# Changing an antibody Fv against a Streptosporangiales carrier domain

The starting design was an antibody Fv that could not be placed reliably on its target, a carrier domain-containing protein from Streptosporangiales. None of these binders was made or assayed; all structures and binding effects are predictions.

Target sequence: MTAVPDPGPHADLRRWLIERVAVYLRRPPAEIDPTVKLRAYGLDSIHALSLCVDVEEAVGLLVEPTLAWDHPTIDDIAAHLADLLSGDRTGQGPADTD

Starting design: VH: QVQLQESGPGLVKPSETLSLTCTVSGFFASVMTVHWVRQAPGKGLEWLGVIYNDRSTNYNTPFTSRLTISVDTSKNQFSLKLSSVTAADTAVYYCARFLQRAFWHWGQGTLVTVSS VL: EIVLTQSPDFQSVTPKEKVTITCRASQSVSNYLHWYQQKPDQSPKLLIKHASELFSGIPSRFSGSGSGTDFTLTINSLEAEDAATYYCQQSYSEPLTFGQGTKLEIK

Binder residues carry H: or L: for the heavy or light chain, and target residues have no prefix. Numbering is sequential along each chain. Each mutant was built on, and compared with, the best design so far, called the template.

## 1. H:L99K

This mutant ranked worse than the starting design. It exchanged a hydrophobic CDR-H3 side chain for a positive one, but neither version settled on the target, so no contacts explained the difference.

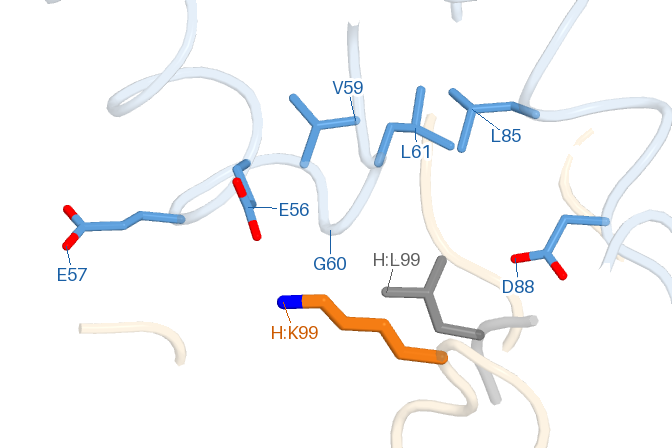
H:L99K near E56, E57 and G60, with the old side chain gray, the new one orange and target residues blue. In every panel, a dashed line is a polar contact in that particular model; the description keeps to bonds found in a majority of the models.

## 2. H:N53P + H:R101Q

The pair was predicted to bind better and became the template. The Fv now had a defined position, with H:Q101 in CDR-H3 hydrogen bonding to the backbone of R89, G91 and Q92 and resting against T90. H:P53 made no consistent contact, though proline may have restrained CDR-H2. This comparison could not separate the two changes.

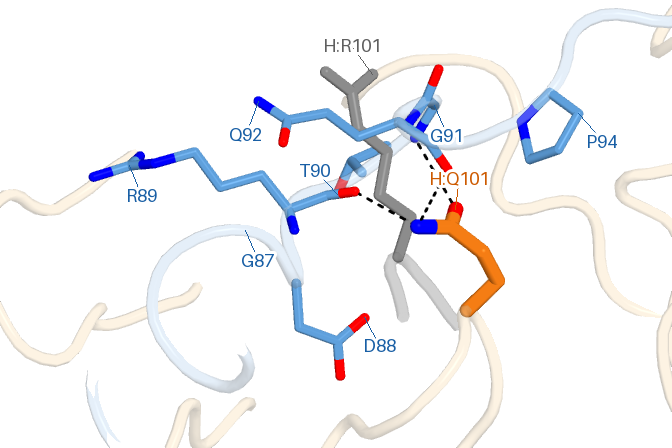
H:R101Q beside target residues R89, T90, G91 and Q92.

## 3. H:L99K + H:Q101R

The modelled interface improved, and both changes were carried forward. H:K99 kept leucine's contact with G60 and added a hydrogen bond to the E57 backbone. H:R101 held R89 and T90 but gave up the bonds to G91 and Q92, while H:Q100 switched from D88 to E56.

This design differed from mutant 1 only by H:P53, so the proline evidently helped, perhaps through loop shape.

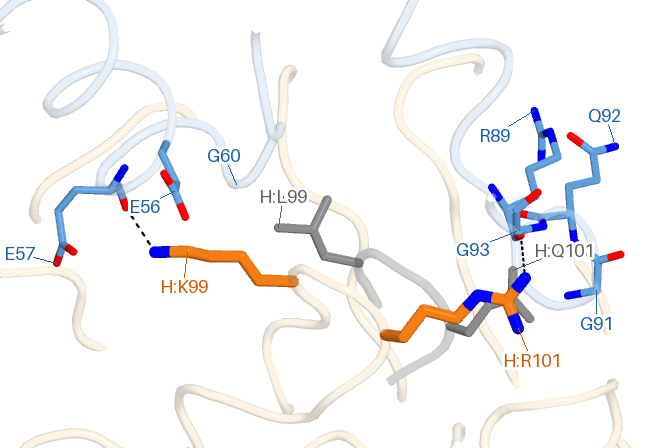
H:Q101R and H:L99K with target residues E57, G60 and R89.

## 4. H:F27G

Glycine here was predicted to weaken binding greatly. The CDR-H1 phenylalanine had covered W16, A58 and V59, a hydrophobic patch on the target's helices. Without it the Fv had no dependable placement, suggesting that the ring was an anchor, although glycine's flexibility may also have hurt.

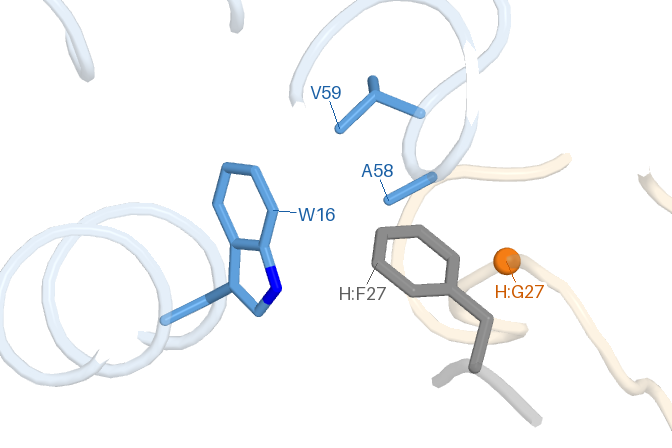
H:F27G at target residues W16, A58 and V59.

## 5. H:M32N + L:S93N

This combination came out far behind in the prediction and lost its defined binding position. H:M32 had made no lasting target contact, and L:S93 had only grazed T90, so the contacts explained little. The methionine may have supported CDR-H1 from within.

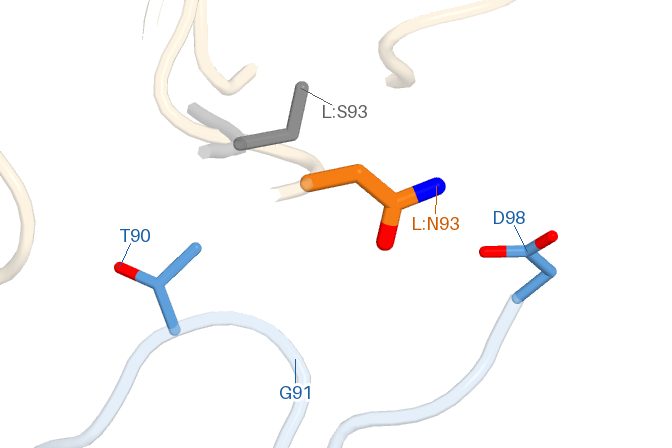
L:S93N near target residues T90 and G91.

## 6. H:S30T + H:K99L

The mutant ranked far worse, and its placement became uncertain. In the template, H:S30 had hydrogen bonded to D12 and H:K99 to the E57 backbone. Threonine retains a hydroxyl, whereas leucine's side chain cannot donate a hydrogen bond, making the lost lysine the likelier cause.

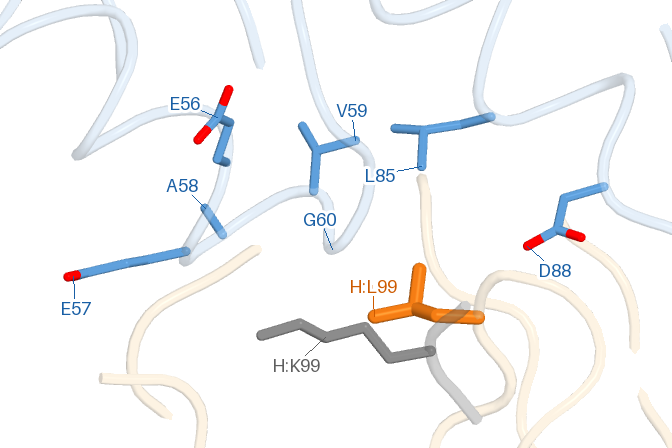
H:K99L beside target residues E56 through G60.

## 7. H:Q100N + H:R101T

Shortening these CDR-H3 side chains was predicted to weaken binding. H:N100 lost the hydrogen bond to E56 and only brushed G60, while H:T101 lost the bond to the R89 backbone. New contacts from L:Y32, L:S91 and L:Y92 to G91 apparently did not make up for the reduced reach.

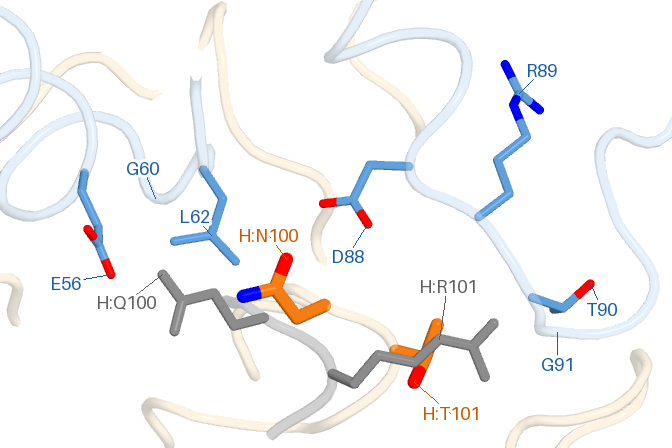
H:R101T and H:Q100N with target residues E56, G60, R89 and T90.

## 8. H:F28I + L:S30G

The modelled interface deteriorated sharply, leaving no reliable arrangement. H:F28 had lain against D12 and W16, whereas L:S30 had no regular partner. Branched isoleucine probably substituted poorly for the flat ring, though a looser CDR-L1 could also have contributed.

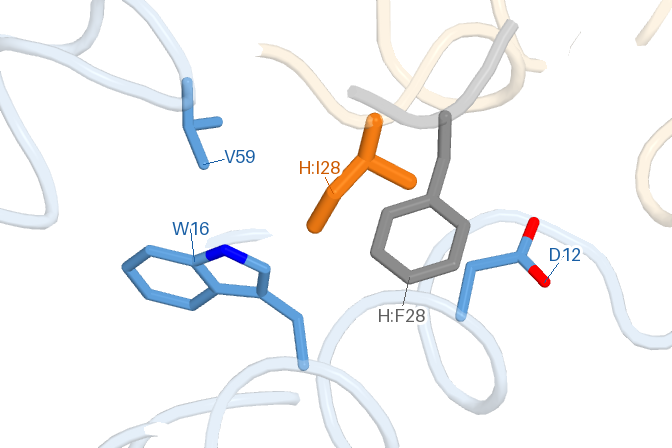
H:F28I near target residues D12, W16 and V59.

## 9. H:K99N + H:R101T

This mutant was predicted to bind far worse. The Fv shifted, H:N99 bonded to the backbone of G60 instead of E57, and H:T101 lost hold of R89 and T90. H:Q100 also traded E56 for D88. Being polar was apparently insufficient when both side chains were shorter.

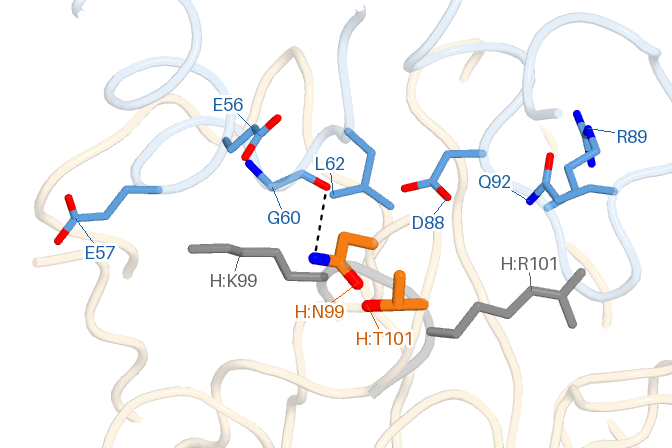
H:K99N and H:R101T with target residues E57, G60 and R89.

## 10. H:F27I + H:R97Y

Together these changes ranked far worse. H:I27 still met A58 and V59 but no longer reached W16. H:R97 had hydrogen bonded to the backbone of A58 and V59, whereas tyrosine merely skimmed V59 and G60. Either loss could have outweighed a new salt bridge between H:R101 and D96.

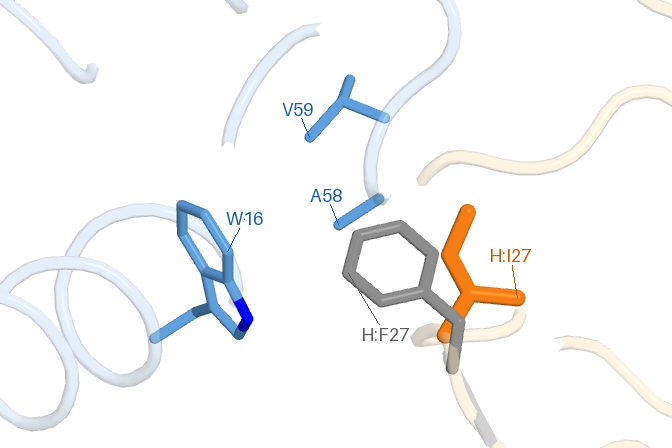
H:F27I beside target residues W16, A58 and V59.

## 11. H:S30T + L:F55H

The pair came out behind in the prediction. H:T30 preserved the D12 hydrogen bond and added packing there, and neither residue at L:55 steadily engaged the target. H:Q100 lost its bond to E56, but the local contacts offered no clear cause. Threonine's fit here strengthened the suspicion against H:K99L in mutant 6.

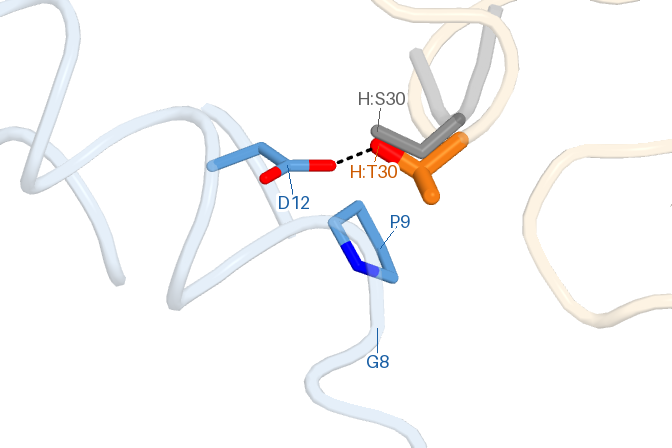
H:S30T near target residues G8, P9 and D12.

## 12. H:F27M + L:S91G

Predicted binding weakened greatly, and the Fv no longer docked convincingly. L:S91 had made only glancing contact with T90 and G91. Flexible methionine probably failed to replace the ring against W16, A58 and V59, although the glycine's share remained unknown.

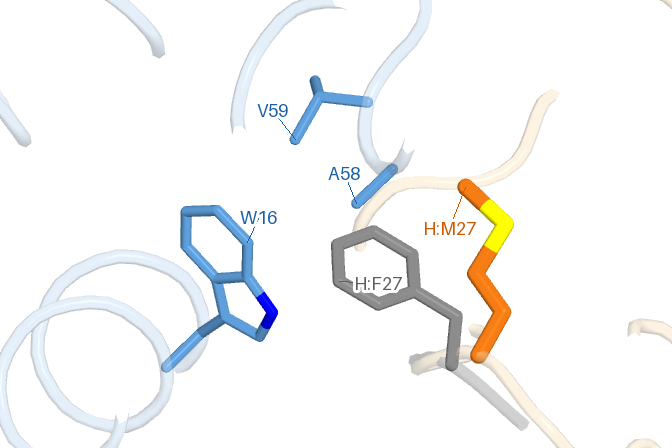
H:F27M with target residues W16, A58 and V59.

## 13. H:F98R

This single change was predicted to bind far better and gave the new template. Phenylalanine had hardly reached T90. Arginine formed a salt bridge with D88, hydrogen bonded to its backbone and to T90, and lay along D88 and R89. A long, positive hydrogen bond donor seemed well matched to this polar loop.

H:Y52 also gained a bond to the T90 backbone. The improvement came despite H:Q100 losing its E56 bond and H:R101 its packing against T90.

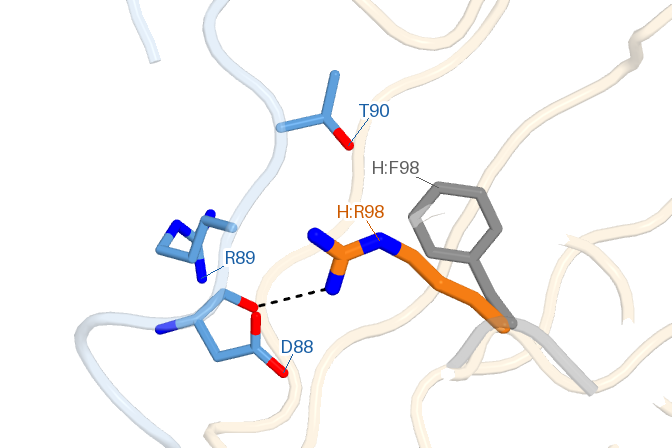
H:F98R beside target residues D88, R89 and T90.

## 14. H:R98W

Tryptophan ranked worse than arginine. It stayed against D88 and R89, but the salt bridge and hydrogen bonds disappeared, as did the bond from H:Y52 to T90. Arginine's advantage therefore seemed to depend on its polar interactions as well as its size.

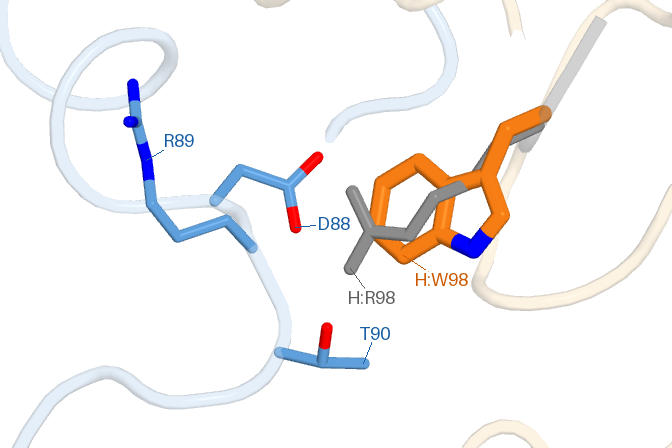
H:R98W at target residues D88, R89 and T90.

## 15. H:F27L + H:K99R

With these changes the modelled interface deteriorated badly. H:L27 retained A58 but lost W16 and V59. H:R99 bonded to the backbone of E56 instead of E57, and H:R97 lost its bond to A58. Preserving hydrophobicity and charge had not preserved the geometry, though neither change could be blamed alone.

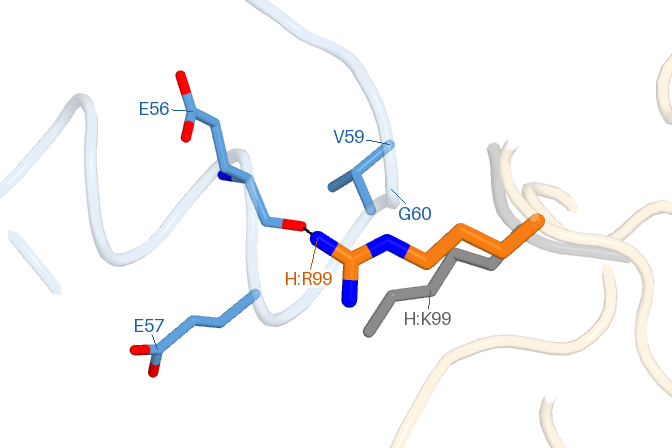
H:K99R near target residues E56, E57, V59 and G60.

## 16. H:N58D + H:R98F

The prediction put this mutant far behind. Phenylalanine rested against T90 without arginine's salt bridge or hydrogen bonds, and H:Y52 lost its T90 bond. H:D58 gave up only a faint contact with Q92. Given mutant 13, the reversion at H:98 probably explained much of the drop.

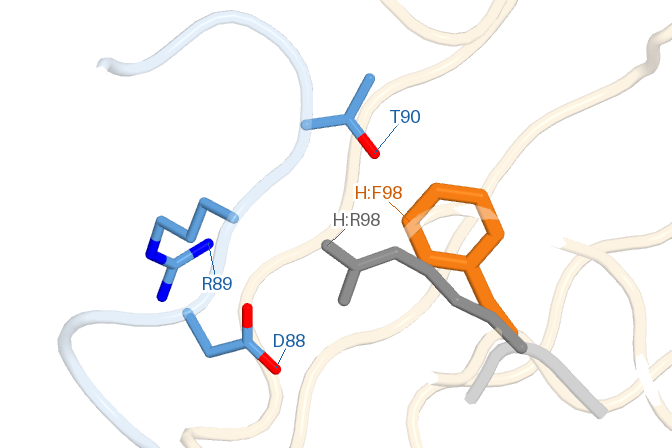
H:R98F with target residues D88, R89 and T90.

## 17. H:K99I + L:S93N

This pair was predicted to bind much worse. Isoleucine kept the G60 contact but could not bond to the E57 backbone. L:N93 settled against G91 and G93, and H:Q100 against target L62, without rescuing the design. The missing lysine bond was a plausible cause, but L:S93N had also appeared in mutant 5 and remained suspect.

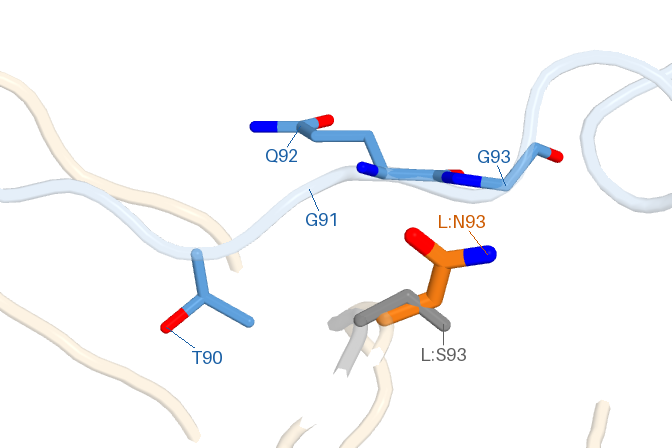
L:S93N beside target residues T90 through G93.

## 18. H:V31M + H:R55Y

The mutant ranked about level with the template, which was kept. H:M31 retained L13 while exchanging P9 and L85 for D12 and V59. H:Y55 lost arginine's salt bridge to D6, and H:F28 gained contact with R15. Gains and losses may have cancelled, or both positions may have been tolerant.

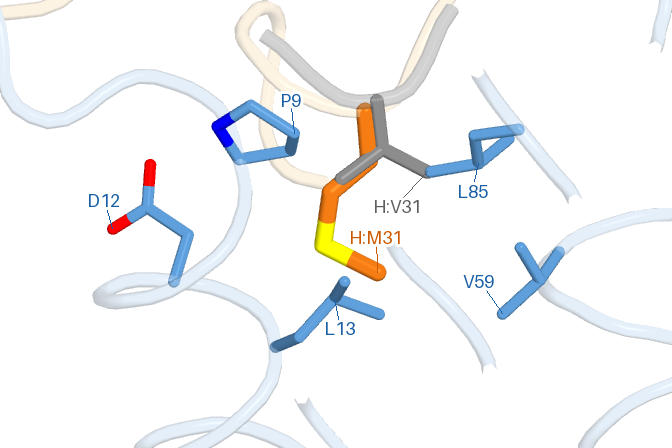
H:V31M among target residues P9, D12, L13, V59 and L85.

## The best design and what this target wants

Mutant 13 was the best overall. It carried H:N53P + H:F98R + H:L99K, ranked far better than the start and had a confidently predicted interface.

Final design: VH: QVQLQESGPGLVKPSETLSLTCTVSGFFASVMTVHWVRQAPGKGLEWLGVIYPDRSTNYNTPFTSRLTISVDTSKNQFSLKLSSVTAADTAVYYCARRKQRAFWHWGQGTLVTVSS VL: EIVLTQSPDFQSVTPKEKVTITCRASQSVSNYLHWYQQKPDQSPKLLIKHASELFSGIPSRFSGSGSGTDFTLTINSLEAEDAATYYCQQSYSEPLTFGQGTKLEIK

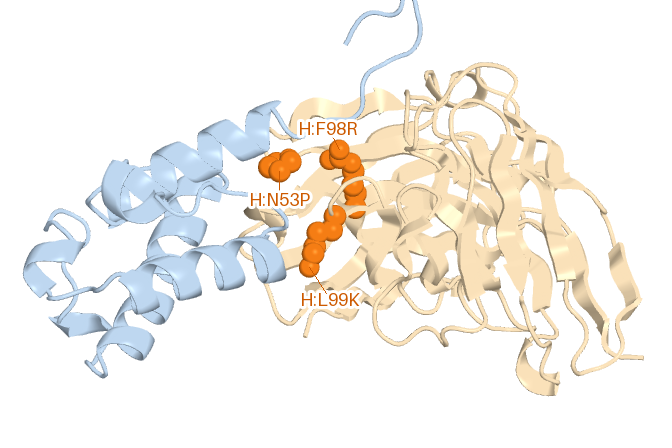
The final complex, with the target pale blue, the binder pale orange and side chains that differ from the start as orange spheres.

On the helical surface, the predictions favored aromatic rings at H:27 and H:28 against W16, with H:F27 also covering A58 and V59. Nearby, a small hydroxyl side chain at H:30 met D12, and a hydrophobic one at H:31 met L13.

In CDR-H3 they favored long, positive hydrogen bond donors: H:R97 and H:K99 for the backbone from E57 to V59 and, most clearly, H:R98 for D88 and T90. Proline was preferred at H:53, amid the residues that held R89 (H:Y52, H:D54 and H:S56). H:R55 and H:T73 engaged D6, while L:E94 lay along T90 to G93.

The predictions argued against removing the H:F27 ring or placing an aromatic at H:98. Nonaromatic hydrophobes at H:27 or H:28, replacements for H:R97 or H:K99, and shorter side chains at H:100 and H:101 also fared poorly, although that evidence came from paired changes.